# Fitting a minibinder to a GNAT family N-acetyltransferase

An arginine stands at the end of a target helix, with tyrosines and valines close by in the chain. It offers a binding partner both a charged tip and a long nonpolar stem. The target is a GNAT family N-acetyltransferase from Paenibacillaceae, and the binder is a helical miniprotein of 87 residues.

Target sequence: MLQRYIRSDQDKLEYFMETMYVSRGYVFDPEGSHSDIRSIELLYFETGGGFWLLKEEQSVIGTIGLKGIDSENRIGEIKRFFVLPEYQDKGYGKNMMSQIIEFARQAGLIKLRLDTEKQSYKAMSVFRSFGFYEIPKYNDNDIAEIFLELSIVT

Starting binder: SSAMDEELAGLTPEERAEYRAIMREIDAEALAVNKEYRARVALGGEGGLTPEQKAAVLKLMRSLQKQYKAVDAAFGVDIVGLLPYIF

Predicted structure:
């Protein structure tokens, strides 16, 4: 069940993020490159977005964040979209993305952006199924290889 | 069934057990390295890591990433490729 982040979730969230990054050969660095994880309220909620946890029997099995990155042009950025491998291909990723798109529309956003790596082929399948299209690099994330955008104007 | 279960379905029960045991050992090393890195970075200053030490940790994590890929290749699976995520 997708639930809005609350402060009491912090320890479970950090354990989940550590698991996800370490399993891909990355360091989880909440004091540096992943400092947004310790500033959820400031960077996600206060920018007009949010942060959500997918929970199964009180365990975190997925995350998705939406932060406002350009209020003038009404653009949001999807960040920290993860689903545990054991729970992939069960529709959770698509369901979470659908809910965030609907939230973004109700919040008045007209475009959503994201970045990812080419080797994340399951994620790419999800993004393309929603109609995300490739755009030039728009942020300072030097790890990302692919930059995508979706128009959510109906 | 999960995407992990489907990716491992071509393995015998013995092969799946061996795969999981190897992956648990690599996971344990990666988590220990990451936990020490986080503790040192959080201390900063006197207890922190130098840029050279940070680079050494990142190089070690990249070596572990290569190990994950090598194990997948040895067993004919692609678990490393299953995670959808956005940094």
């Amino acid at each position: 069940m997708l639930q809005r982040y609350i402060r009491s979730d912090q320890d479970k969230l950090e354990y989940f993020m550590e698991t996800m990054y370490v399993s891909r050969g990355y360091v989880f660095d909440p004091e540096g490159s992943h400092s947004d994880i310790r500033s959820i309220e400031l960077l996600y909620f206060e920018t007009g977005g949010g942060f959500w946890l997918l929970k199964e029997e009180q365990s975190v099995i997925g995350t998705i964040g939406l932060k406002g990155i350009d209020s003038e042009n009404r653009i949001g950025e999807i960040k920290r979209f993860f689903v545990l491998p054991e729970y992939q291909d069960k529709g959770y990723g698509k369901n979470m993305m659908s809910q965030i798109i609907e939230f973004a529309r109700q919040a008045g956003l007209i475009k959503l952006r994201l970045d990812t790596e080419k080797q994340s082929y399951k994620a790419m399948s999800v993004f393309r199924s929603f109609g995300f299209y490739e755009i030039p690099k728009y942020n300072d994330n030097d790890i990302a290889e692919i930059f995508l955008e979706l128009s959510i104007v109906t | 069934s999960s995407a992990m279960d489907e990716e491992l379905a071509g393995l015998t029960p013995e092969e799946r057990a061996e795969y999981r045991a190897i992956m648990r050992e690599i996971d344990a090393e990666a988590l220990a390295v990451n936990k020490e890195y986080r503790a040192r970075v959080a201390l900063g200053g006197e207890g922190g890591l130098t840029p050279e030490q940070k680079a050494a940790v990142l190089k070690l994590m990249r070596s572990l990433q290569k190990q994950y890929k090598a194990v997948d290749a040895a067993f004919g699976v692609d678990i490393v490729g299953l995670l959808p995520y956005i940094f």

All structures and binding effects described here are computed, and none is an experimental measurement. Each design is made from, and compared with, the best one so far, called the incumbent. Residues belong to the binder unless identified as the target's.

## The C-terminal loop and the helices before it

The first design carries Y85F, and predicted affinity rises sharply. The starting binder has no reliable placement, whereas F85, in the C-terminal loop, rests against target R24, F82 and E117 and makes backbone hydrogen bonds to target T116 and Q119. Only a hydroxyl is removed, which suggests that a plain aromatic ring suits this position better. This design becomes the incumbent.

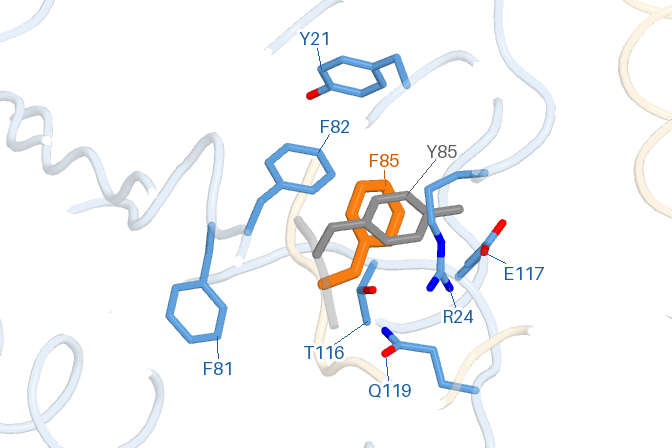
Y85F near target R24, F82 and E117, with the old side chain gray, the new one orange and target residues blue. Here and below, any dashes link polar atoms that lie close in one sampled model; the description keeps to bonds found in a majority of the models.

L31I/L83K is strongly disfavored by the calculation. In the incumbent, L31 on helix 2 meets target V22, and loop residue L83 lies against target L84, P85 and Q88. The mutant cannot be placed with confidence. Branching near the helix backbone or a charge in a nonpolar contact could be responsible, and neither mutation is kept.

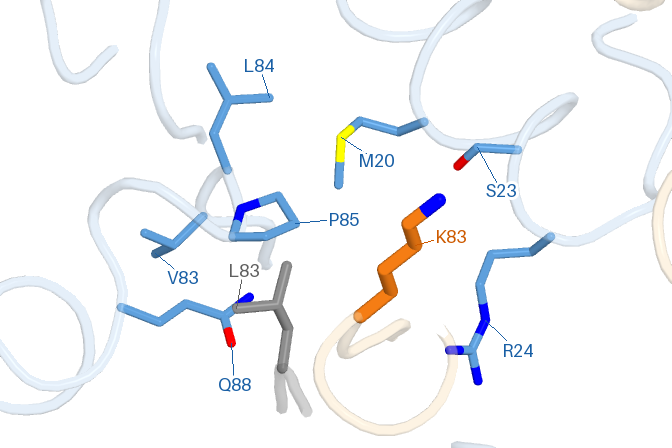
L83K with target L84, P85 and Q88.

With L82Y/P84S, the design is far less likely to bind, by the model. L82 only grazes target A123, but P84 sits among target F81, A123, V126 and F127. No dependable binding mode remains. Serine plausibly gives up both proline's rigidity and its nonpolar surface, although the bulkier tyrosine may contribute. The incumbent stands.

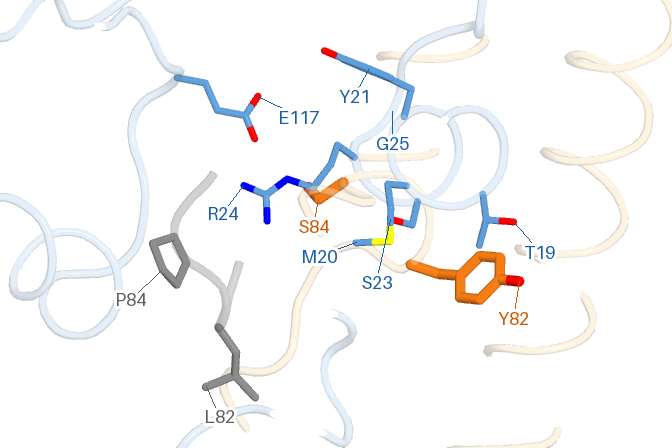
L82Y/P84S laid onto the incumbent's pose, with target Y21, R24 and E117.

F85Y/I86A underperforms in silico. I86 fills a largely hydrophobic pocket formed by target I78, K79, F81, L114 and F127, and pairs its backbone with target R80 and F81. Alanine retains only the packing with L114 and the backbone bond to F81. Meanwhile Y85 leaves phenylalanine's site for target F81, V83, Q88, A123 and V126. The loop appears to rearrange, perhaps because the pocket is underfilled, and the pair is dropped.

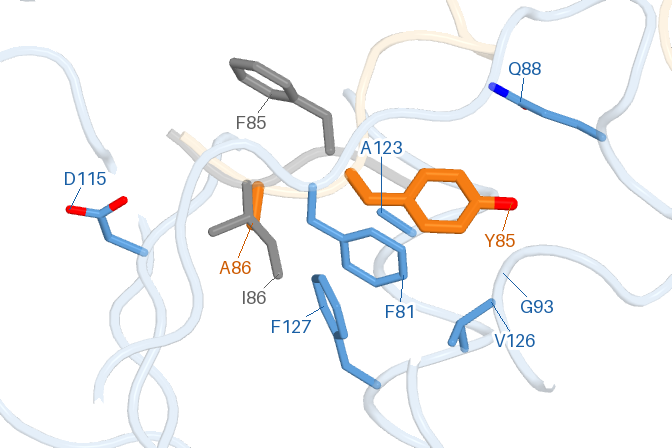
F85Y/I86A among target F81, Q88, V126 and F127.

R38V/F85L is expected to hurt badly. Binder R38 on helix 2 forms salt bridges with target E14 and E18 and contacts target F28 and P30, despite lying near the target's own R38. Valine cannot make those bridges, and leucine removes the ring at 85. Either loss might explain why the model finds no convincing complex, so the incumbent stays.

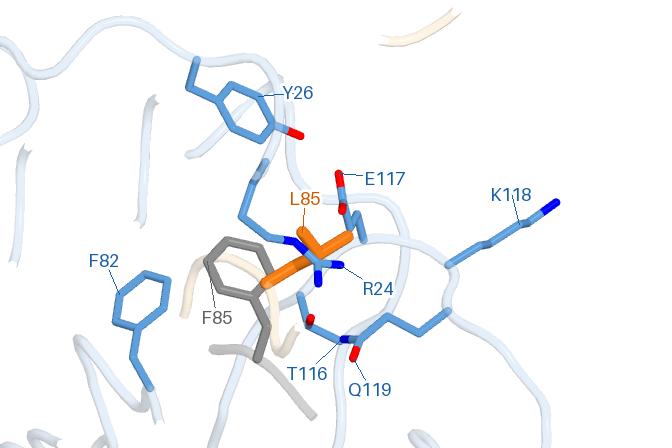
F85L superimposed on the incumbent's pose, beside target R24, F82 and E117.

For V41L/M61I, predicted affinity falls steeply. V41 on helix 2 only brushes target D29 and E31, while M61 on helix 3 leans on target V22. The mutant's placement is uncertain. Isoleucine may lack methionine's reach and flexibility, but these sparse contacts do not settle the cause. Both mutations are discarded.

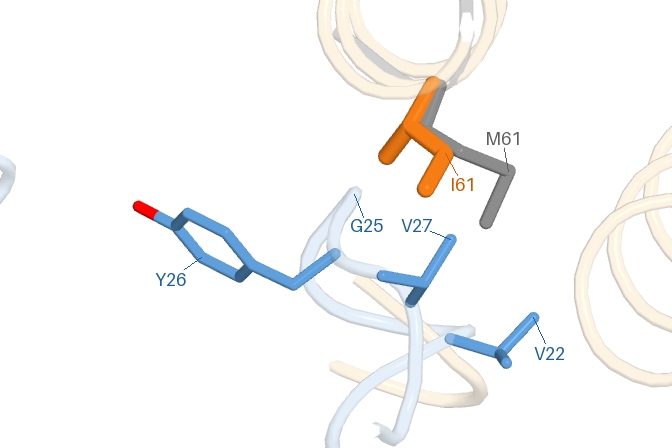
M61I overlaid on the incumbent's pose, with target V22, G25, Y26 and V27.

I86M underperforms by a wide margin in silico. The pocket contacts around target I78, L114 and F127 give way to an unresolved binding mode. Since methionine is also hydrophobic, the pocket probably selects for isoleucine's compact, branched shape. I86 stays.

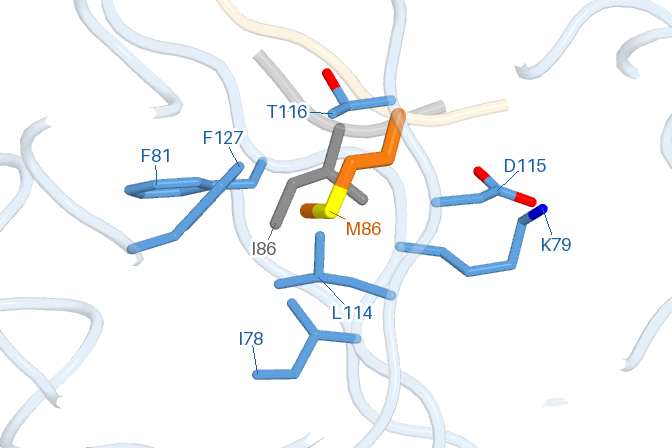
I86M among target I78, F81, L114 and F127.

## The helical face and the loop's aromatic rings

K35R/Q65F is favored by the calculation. K35 on helix 2 has no consistent partner, whereas R35 forms a salt bridge with target E18. On helix 3, F65 gives up glutamine's hydrogen bond to the backbone of target G25, keeps the packing with target R24 and G25, and adds target S23 and Q119. Nearby, A30 and N34 gain contacts with target V22 and V27, respectively. Charge pairing and broader packing may both contribute, and the two mutations enter the incumbent together.

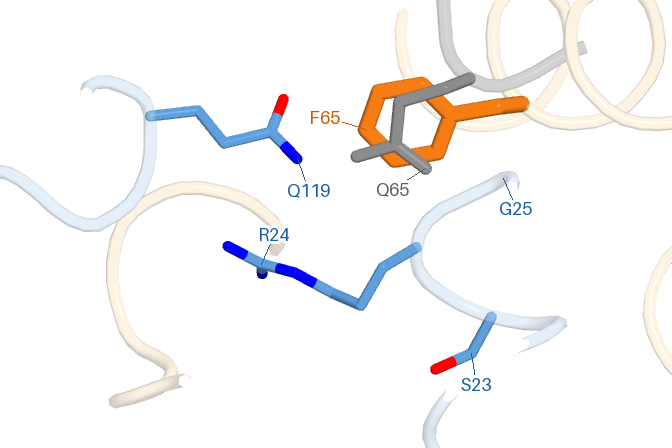
Q65F beside target S23, R24, G25 and Q119.

F85Y, now made alone, leaves the design less likely to bind, by the model. Tyrosine keeps the partners phenylalanine has in this incumbent: target Y21, R24, Y26, F82, T116 and E117. Its own contacts therefore do not explain the result. Elsewhere, M61, D78 and P84 lose touch with target G25, Y121 and F81, respectively, hinting that the hydroxyl shifts the fit. F85 is retained.

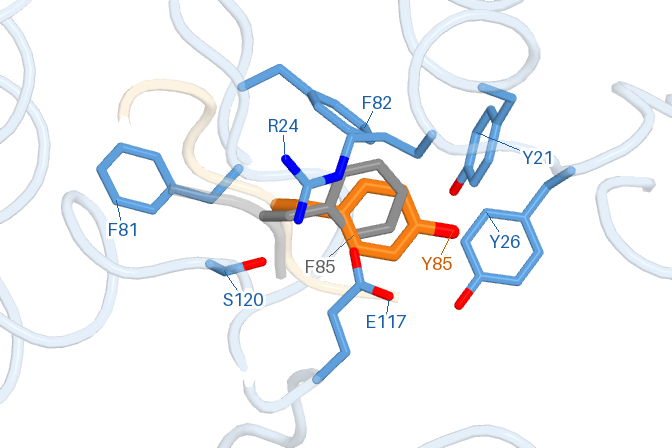
F85Y with target Y21, R24, Y26, F82 and E117.

Predicted affinity falls with Y37N/V80T. Y37 on helix 2 covers target V27 and D29, while the shorter asparagine hardly reaches V27. Loop position 80 keeps its backbone hydrogen bond to target R24 with either side chain. Lost aromatic packing is the likelier cause, though it is not tested alone, and the incumbent is unchanged.

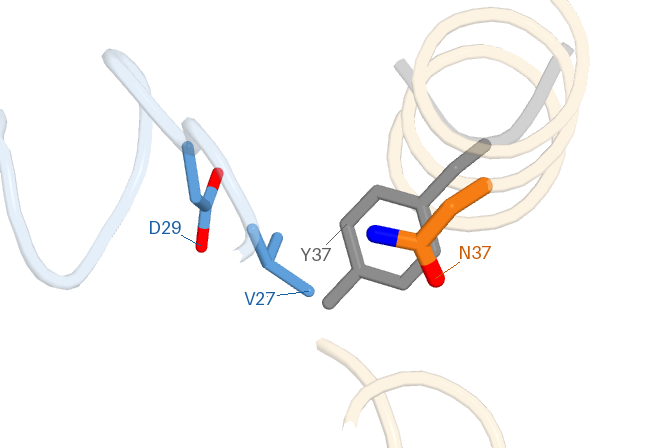
Y37N next to target V27 and D29.

The calculation disfavors F87N. The terminal phenylalanine lies against target Y26, D115, T116, E117, I143 and A144. Asparagine hydrogen-bonds to target Y21 and keeps backbone bonds to target K79 and R80, but loses the ring's packing and the backbone pairing with target D115. A small polar group apparently cannot replace that broad surface, so F87 remains.

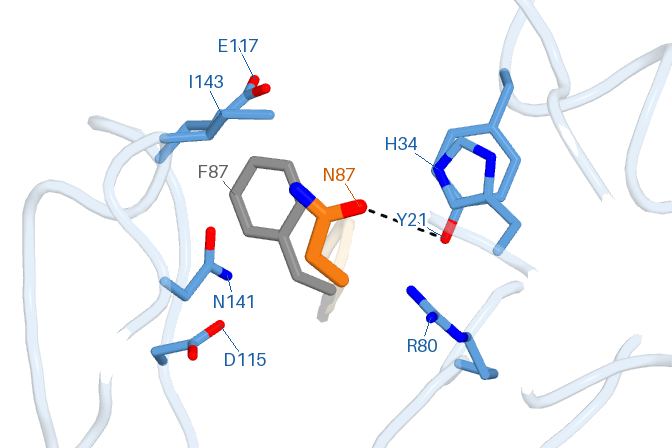
F87N near target Y21, R80, D115 and I143.

## The rim and the hydrophobic pocket

L83D is expected to hurt severely. In this incumbent, leucine touches target R24 and P85, and with aspartate the model cannot settle on a complex. The nearby arginine does not rescue the acid. Like the earlier design containing L83K, this suggests that position 83 needs nonpolar surface, and the mutation is rejected.

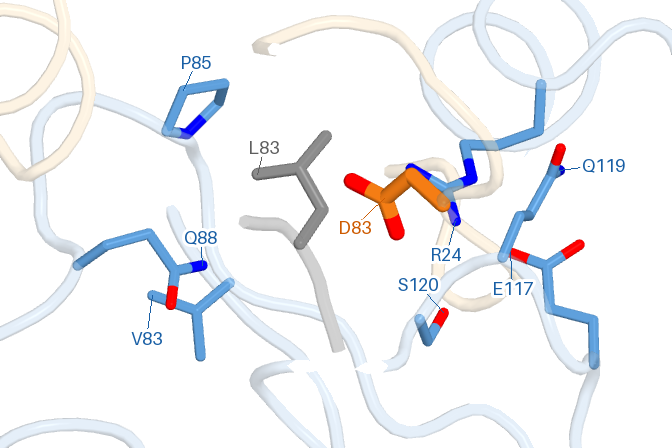
L83D laid onto the incumbent's pose, with target R24, P85 and Q88.

L58K/L83W outperforms the incumbent in silico. Tryptophan trades leucine's partners for a wider patch comprising target Q88, D89, G93, K94 and V126. On helix 3, K58 scarcely reaches target V27, against which L58 rests. Hydrogen bonds from R62 to target Y26 and from the G81 backbone to target S120 return, while some other contacts lapse, including F65 with target Q119. The large indole plausibly drives the gain, but neither mutation is isolated. Both are carried forward.

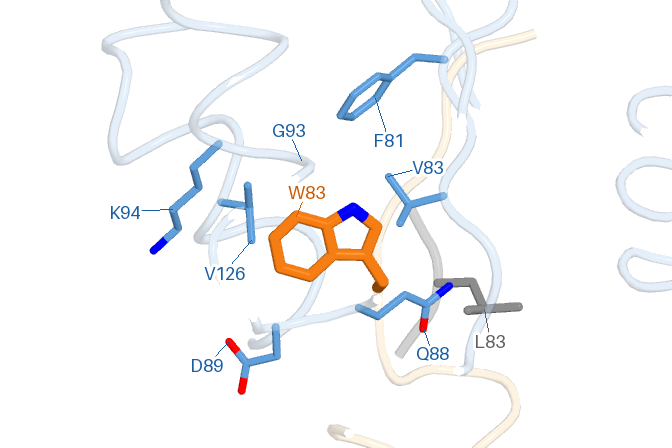
L83W against target Q88, D89, G93, K94 and V126.

Y68K leaves predicted affinity essentially unchanged. On helix 3, tyrosine's packing against target S23 is replaced by a hydrogen bond from lysine to that residue's backbone. F85 gains contacts with target Y21 and Y26, while R62, V80 and W83 give up interactions. The exchanges seem to balance, and the incumbent keeps Y68.

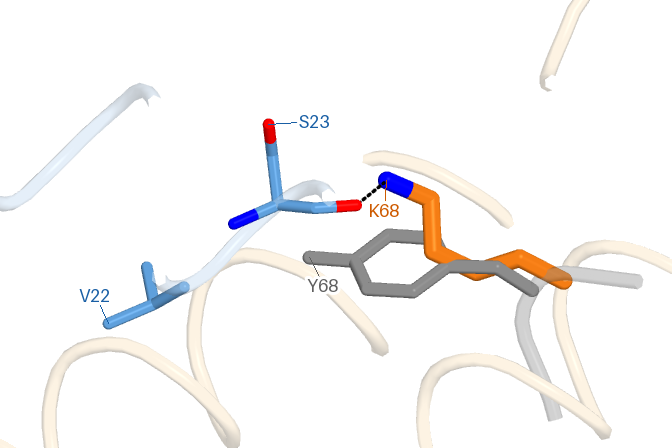
Y68K beside target V22 and S23.

V57F/I86E is heavily disfavored by the calculation. Position 57 on helix 3 only skims target V27 with either residue. E86 still touches target K79 and F81 and bonds to the backbone of target R80, but loses target I78, L114 and F127 along with the backbone pairing. The cost of placing a carboxylate in a hydrophobic pocket is the probable explanation, although V57F may share responsibility. Neither is adopted.

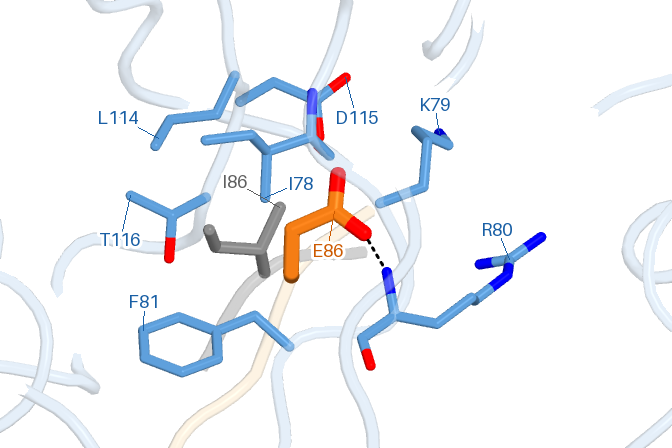
I86E with target I78, K79, F81, L114 and F127.

## The whole interface

The best design combines K35R/L58K/Q65F/L83W/Y85F. It has a confidently modelled interface and is far more likely to bind than the starting design, by the model.

Final binder: SSAMDEELAGLTPEERAEYRAIMREIDAEALAVNREYRARVALGGEGGLTPEQKAAVKKLMRSLFKQYKAVDAAFGVDIVGLWPFIF

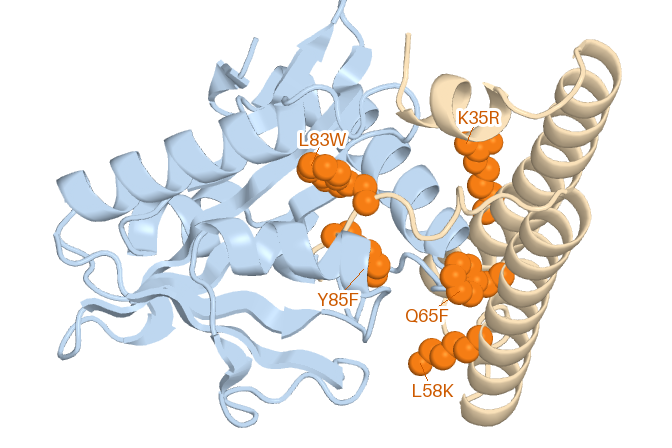
The final complex, with the target pale blue, the binder pale orange and side chains that differ from the start as orange spheres.

The predictions favor a nonpolar C-terminal loop whose backbone pairs with the target's strands. Single mutations give the firmest guidance: phenylalanine over tyrosine at 85, isoleucine over methionine at 86, phenylalanine over asparagine at 87, and a hydrophobic side chain over aspartate at 83. Paired mutations add less direct support for tryptophan at 83 and proline at 84.

On the helices, the favored designs place arginines at 35 and 38 opposite the acidic patch of target E14 and E18. They also lay Y37, M61 and F65 along the target stretch from V22 to D29, while position 68 accepts either tyrosine or lysine. The calculations argue against charges at 83 or 86, against shrinking the loop's anchoring side chains, and against assuming that one hydrophobic residue can stand in for another.